# Reading a nanobody interface with ferredoxin-thioredoxin reductase

Target, the catalytic chain of ferredoxin-thioredoxin reductase: MIESYSDSFVAMKKFAETYAKRTNTFFCNDLSITQIVLEGLAKHKDEYGAPLCPCRHYDDKSEEVASTYWNCPCVPMRERKECHCMLFLTKDNEFAGSSQTL

Starting nanobody: EVQLLESGGGLVQPGGSLRLSCAASGFTFRAYIMSWVRQAPGKGPEWVSGIDRGGDYTYYADSVKGRFTISRDNSKNTLYLQMNSLRAEDTAVYYCARGALGMGLENLDYRGQGTLVTVSS

The site combines a helical patch of the target (Ile33, Ile36, Val37) with loops carrying Pro54 to His57, His84 to Met86, Glu94 and Phe95. Numbering runs sequentially along each chain, without an antibody scheme. Structures and outcomes alike come from computational prediction, not measurement. Each variant adds one mutation to the running best, initially the starting nanobody.

## Tyr57Phe

Problem: Binder Tyr57, in CDR2, rests against target His84. Does Tyr57Phe render the binder less effective in the prediction?

Solution: No; it is predicted to be about equally effective, and tyrosine stays. Phenylalanine touches target Glu82 and His84. The pose shifts, and binder Tyr59 gains a hydrogen bond to His84 while binder Arg53 loses one. The hydroxyl at position 57 appears dispensable.

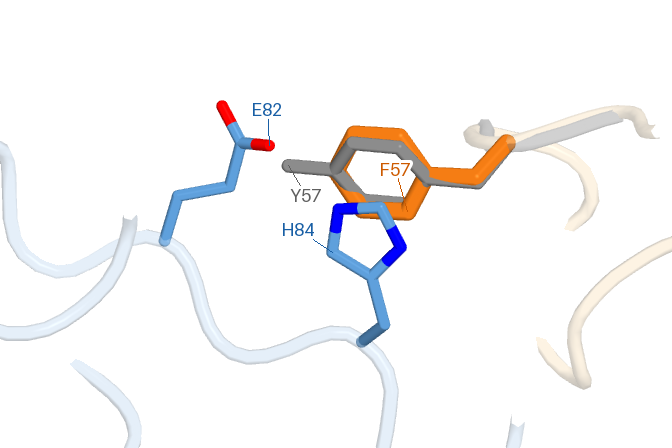
Tyr57Phe near target Glu82 and His84, with the old binder laid onto the new pose, the old side chain gray, the new orange and target residues blue. Throughout, dashed lines are the polar contacts of just the one model drawn; some don't hold up in repeat predictions, and the text doesn't count them.

## Ile33Trp

Problem: The binder's own Ile33, in CDR1, contacts target Cys55. True or false: Ile33Trp strengthens predicted binding.

Solution: False; predicted binding gets weaker. The variant cannot be placed reliably, so its contacts are unknown. Tryptophan may be too bulky for the space beside Cys55.

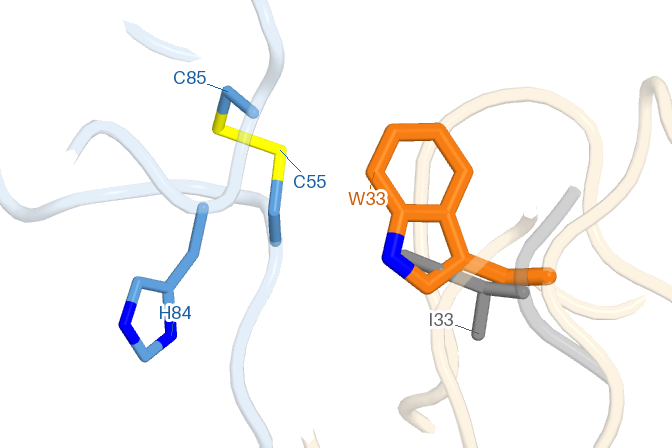
Ile33Trp with target Cys55, His84 and Cys85.

## Leu101Phe

Problem: Binder Leu101, in CDR3, nestles among target Ile36, Val37, Pro54 and Cys55. Is the Leu101Phe variant expected to hold onto the target as well as before?

Solution: No, it is expected to hold on less well, and its pose is uncertain. Both side chains are hydrophobic, so shape is the likely issue: a flat, rigid ring may fit this patch less snugly than branched leucine.

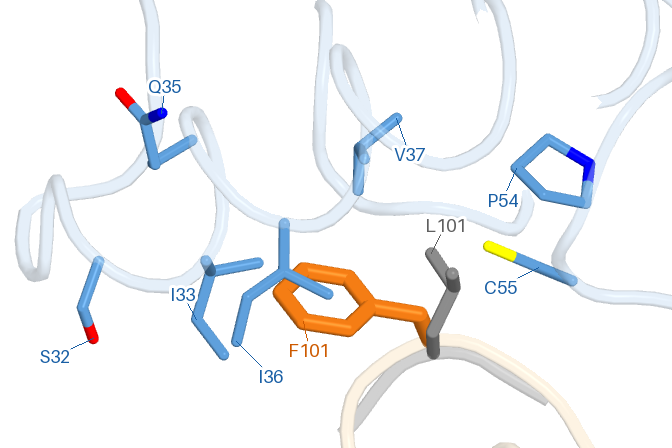
Leu101Phe laid onto the earlier pose, near target Ile36, Val37, Pro54 and Cys55.

## Tyr59Asp

Problem: Binder Tyr59, in CDR2, lies against target Arg56 and His57 and hydrogen-bonds to Arg56. If Tyr59Asp were made, would predicted binding suffer?

Solution: Yes, predicted binding would suffer. No dependable pose emerges. Although a negative charge might seem suited to Arg56, aspartate probably lacks the reach and packing surface of tyrosine.

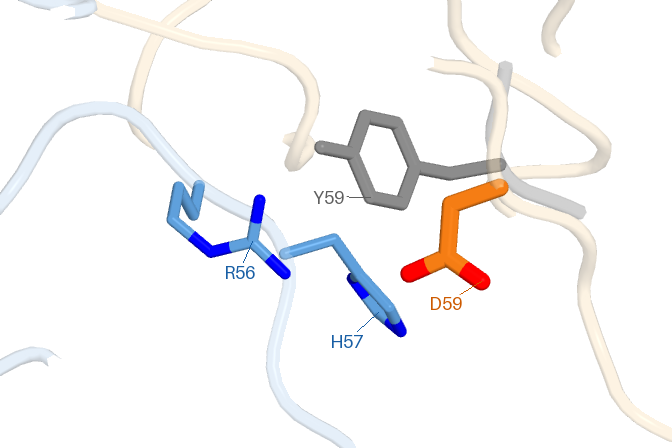
Tyr59Asp with target Arg56 and His57.

## Arg53Asn

Problem: Binder Arg53, in CDR2, hydrogen-bonds to the backbone of target His84 and leans on Cys85 and Met86. Does Arg53Asn render the binder less effective in the prediction?

Solution: Yes, it is predicted to be far less effective, with no trustworthy placement. Asparagine can donate hydrogen bonds too, but is probably too short to reach the same backbone.

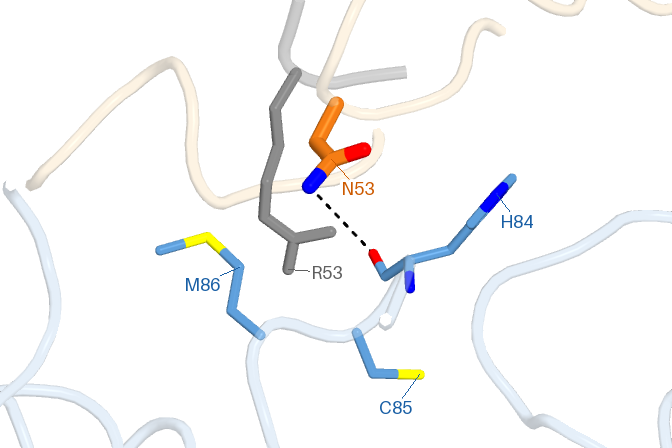
Arg53Asn with target His84, Cys85 and Met86.

## Tyr59Ser

Problem: Binder Tyr59 meets target Arg56 and His57, and serine would offer a hydroxyl without the ring. True or false: Tyr59Ser strengthens modelled binding.

Solution: False; modelled binding gets weaker, and the arrangement of the complex is uncertain. Together with aspartate, this suggests that a small polar group cannot stand in for the long aromatic side chain.

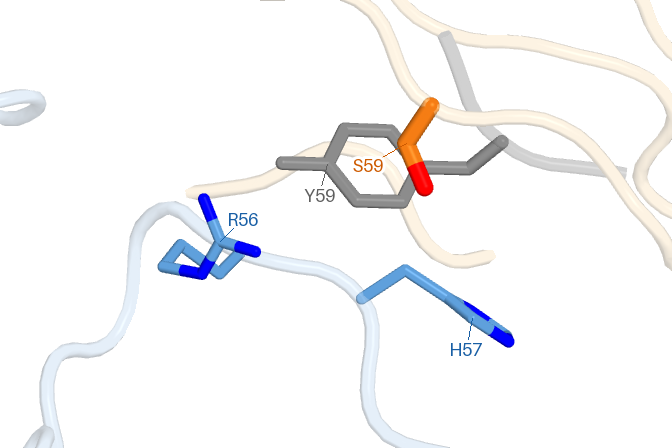
Tyr59Ser with target Arg56 and His57.

## Arg53Tyr

Problem: Binder Arg53 runs along the target loop from His84 to Met86. Is the Arg53Tyr variant expected to hold on as well as before?

Solution: No, it is expected to hold on far less well. Its contacts cannot be read with confidence. Size alone seems insufficient, since tyrosine is large but lacks arginine's flexibility, charge and multiple hydrogen-bond donors.

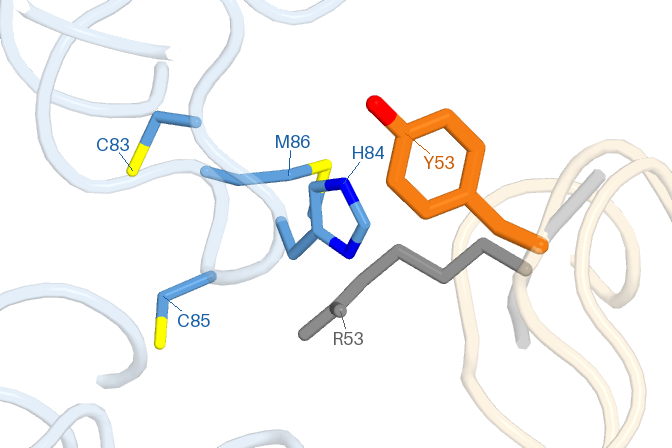
Arg53Tyr with target Cys83, His84, Cys85 and Met86.

## Arg53Val

Problem: Binder Arg53 supplies both a polar link to target His84 and packing against Cys85 and Met86. If Arg53Val were made, would computed binding suffer?

Solution: Yes, computed binding would suffer greatly, and the pose is unresolved. Valine could suit sulfur-containing neighbours, but its short side chain cannot hydrogen-bond, which plausibly explains the loss.

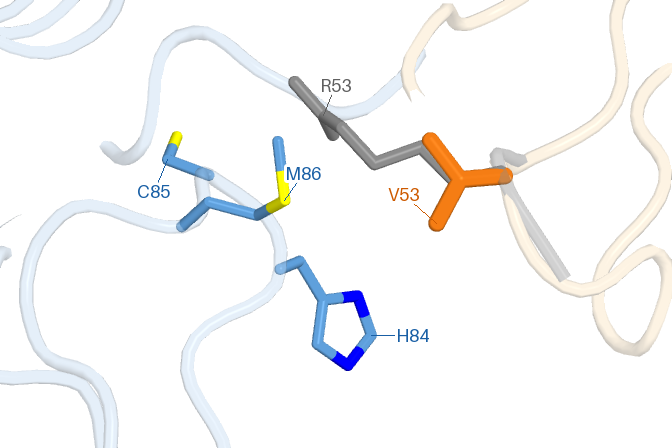
Arg53Val laid onto the earlier pose, with target His84, Cys85 and Met86.

## Arg30Val

Problem: Binder Arg30, in CDR1, touches target Glu94 and Phe95 and forms a salt bridge with Glu94. True or false: Arg30Val strengthens predicted binding.

Solution: False; predicted binding is essentially unchanged, and the starting nanobody remains the running best. Valine keeps only the Phe95 contact. The pose shifts: binder Tyr59 moves its hydrogen bond from target Arg56 to His84, and binder Arg53 loses its backbone bond. The salt bridge seems dispensable here, or the rearrangement compensates.

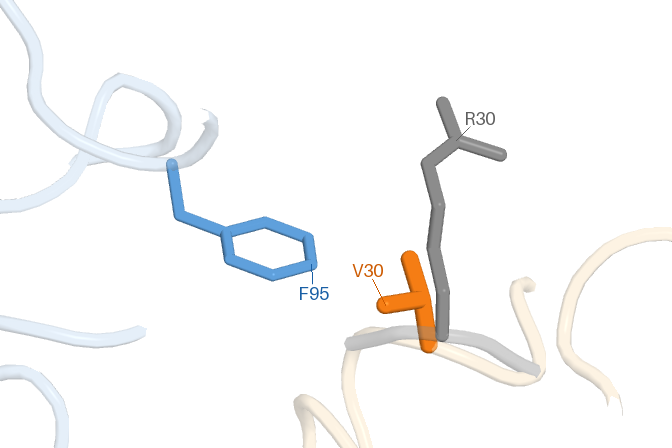
Arg30Val beside target Phe95, with the old binder laid onto the new pose.

## Gly102Met

Problem: Binder Gly102, in CDR3, only grazes target Pro54 and Cys55. Is the Gly102Met variant expected to hold on as well as before?

Solution: Yes, and far better in the prediction, so it becomes the running best. Met102 lies across target Cys55, Arg56 and His57, and its backbone hydrogen-bonds to that of Pro54. Neighbouring binder Met103 gains contacts with target Gly40, Lys43 and His44. Methionine probably fills space that glycine leaves empty and helps settle the loop against the helix.

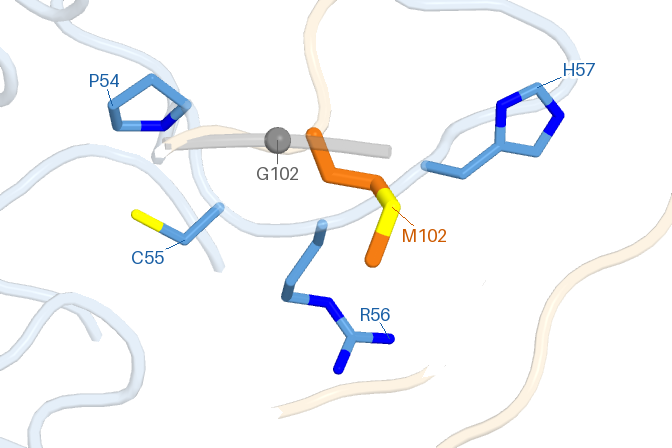
Gly102Met with target Pro54, Cys55, Arg56 and His57.

## Tyr57Leu

Problem: In the running best, binder Tyr57 still rests on target His84. If Tyr57Leu were made, would modelled binding suffer?

Solution: Yes, modelled binding would suffer greatly. Leucine makes only glancing contact with target Arg56 and His84. Since phenylalanine is tolerated in the starting nanobody, the useful feature is probably an aromatic ring against the histidine.

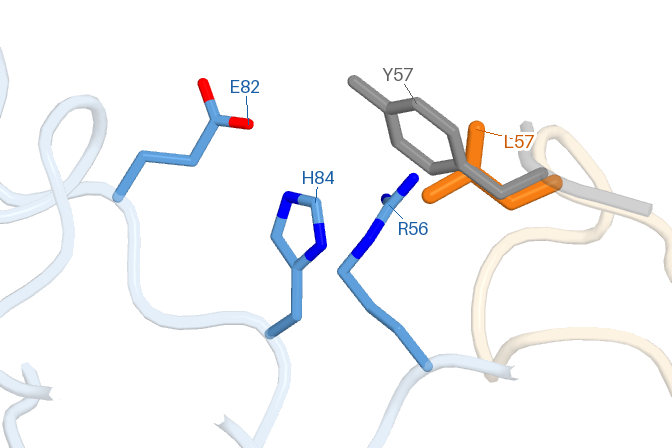
Tyr57Leu with target Arg56, Glu82 and His84.

## Arg53Val alongside Met102

Problem: With Met102 in the binder, its Arg53 bonds to the target His84 backbone and touches Met86. Does Arg53Val render this binder less effective in the prediction?

Solution: Yes, it is again predicted to be far less effective, and no reliable pose results. The added CDR3 contacts apparently cannot make up for losing this arginine.

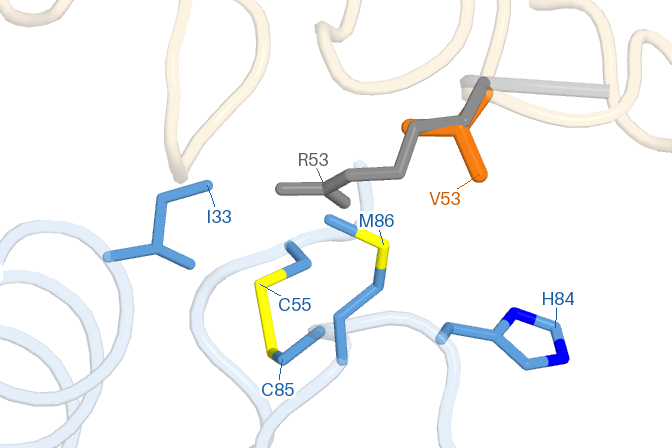
Arg53Val with target Ile33, Cys55, His84, Cys85 and Met86.

## Ala31Met

Problem: Binder Ala31, in CDR1, touches target Phe95. True or false: Ala31Met strengthens computed binding.

Solution: True, computed binding improves, and Met31 joins Met102 in the running best. It keeps the Phe95 contact and reaches target Met86, while binder Tyr32 meets target Ile33. The longer, flexible side chain likely covers hydrophobic surface beyond alanine's reach.

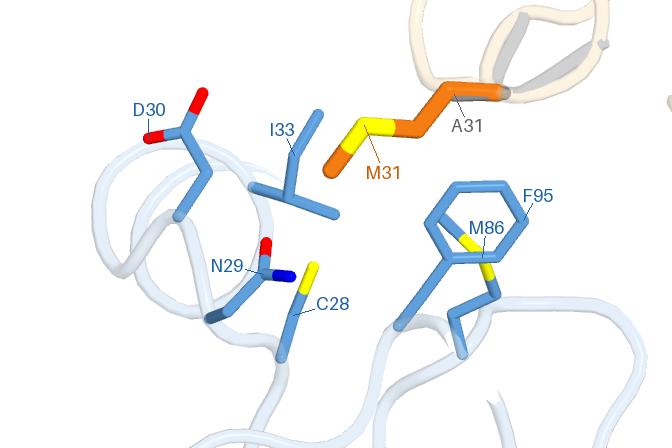
Ala31Met with nearby target residues, including Ile33, Met86 and Phe95.

## Arg30Tyr

Problem: Binder Arg30 pairs its charge with target Glu94 and contacts Phe95. Is the Arg30Tyr variant expected to hold on as well as the running best?

Solution: No, it is expected to hold on far less well. Tyrosine touches both residues and hydrogen-bonds to Glu94, while binder Tyr32 leaves target Ile33. The contacts do not fully explain the drop, because valine gives up the same salt bridge harmlessly in the starting nanobody. Perhaps the ring is awkward beside binder Met31.

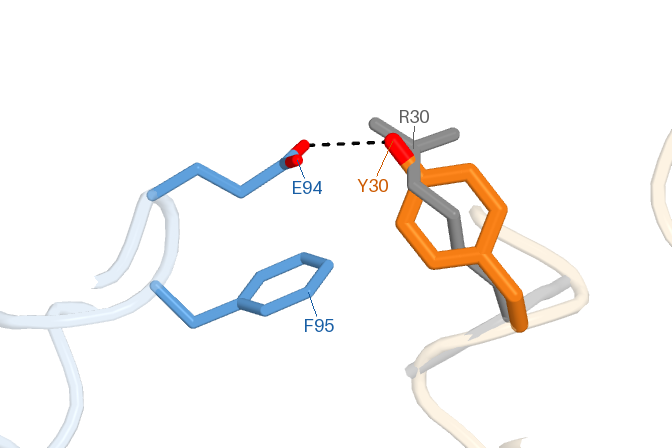
Arg30Tyr with target Glu94 and Phe95.

## Met102Glu

Problem: Binder Met102 covers target Cys55, Arg56 and His57 and shares a backbone hydrogen bond with Pro54. If Met102Glu were made, would predicted binding suffer?

Solution: Yes, predicted binding would suffer greatly. Glutamate keeps the backbone bond and forms a salt bridge with target Lys61, but loses methionine's packing. Target Asp59 also loses its salt bridge with binder Lys65, along with its unfavorable closeness to binder Asp62. A new charge pair apparently cannot replace the nonpolar packing.

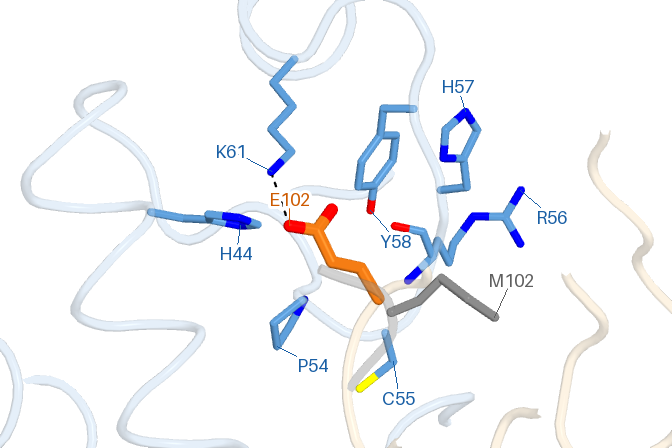
Met102Glu with nearby target residues, including Pro54, Cys55, Arg56, His57 and Lys61.

## Ala100Val

Problem: Binder Ala100, in CDR3, contacts target Ile36. Does Ala100Val render the binder less effective in the prediction?

Solution: No, it is predicted to be more effective, and the mutation is kept. Valine touches both target Ile33 and Ile36, although binder Tyr32 loses its contact with the former. Two extra methyl groups probably fit this hydrophobic helix face more closely.

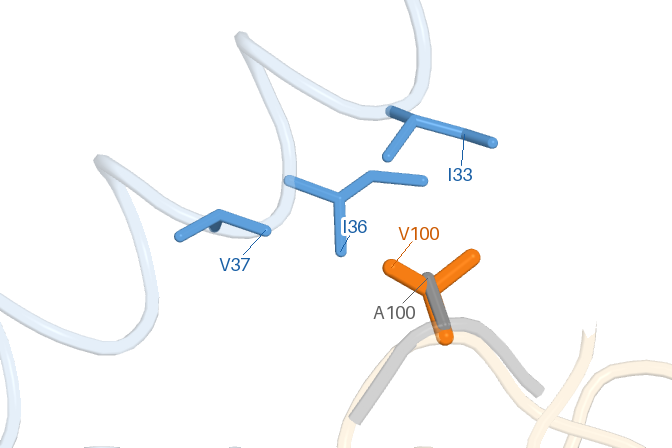
Ala100Val with target Ile33, Ile36 and Val37.

## What this target wants

The overall best design carries Ala31Met, Ala100Val and Gly102Met, and is predicted to bind far better than the starting nanobody.

Its sequence: EVQLLESGGGLVQPGGSLRLSCAASGFTFRMYIMSWVRQAPGKGPEWVSGIDRGGDYTYYADSVKGRFTISRDNSKNTLYLQMNSLRAEDTAVYYCARGVLMMGLENLDYRGQGTLVTVSS

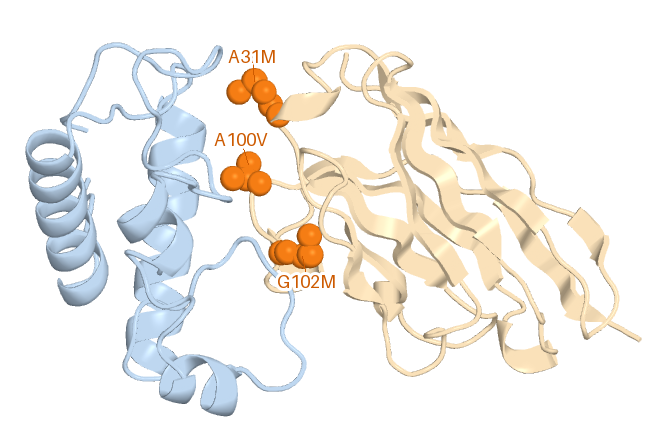
The final complex, with the target pale blue, the binder pale orange and side chains that differ from the start as orange spheres.

The predictions favor well-fitted nonpolar side chains in the binder's CDR3: valine at 100 and leucine at 101 against the target's helical patch, and methionine at 102 across target Cys55 to His57. In CDR1, they favor methionine at 31, reaching target Met86 and Phe95, and isoleucine at 33 beside target Cys55.

In CDR2, they favor arginine at 53 for the target His84 backbone, an aromatic ring at 57 against that histidine, and tyrosine at 59 along target Arg56 and His57. Binder position 30 accepts arginine or, at least in the starting nanobody, valine.

The predictions argue against replacing binder Arg53, shrinking Tyr59 to a small polar residue, removing the ring at 57 or putting a negative charge at 102. They also disfavor tyrosine at 30, tryptophan at 33 and phenylalanine at 101. Added bulk is favored where a glycine or alanine can grow into a nonpolar side chain that reaches nearby target surface.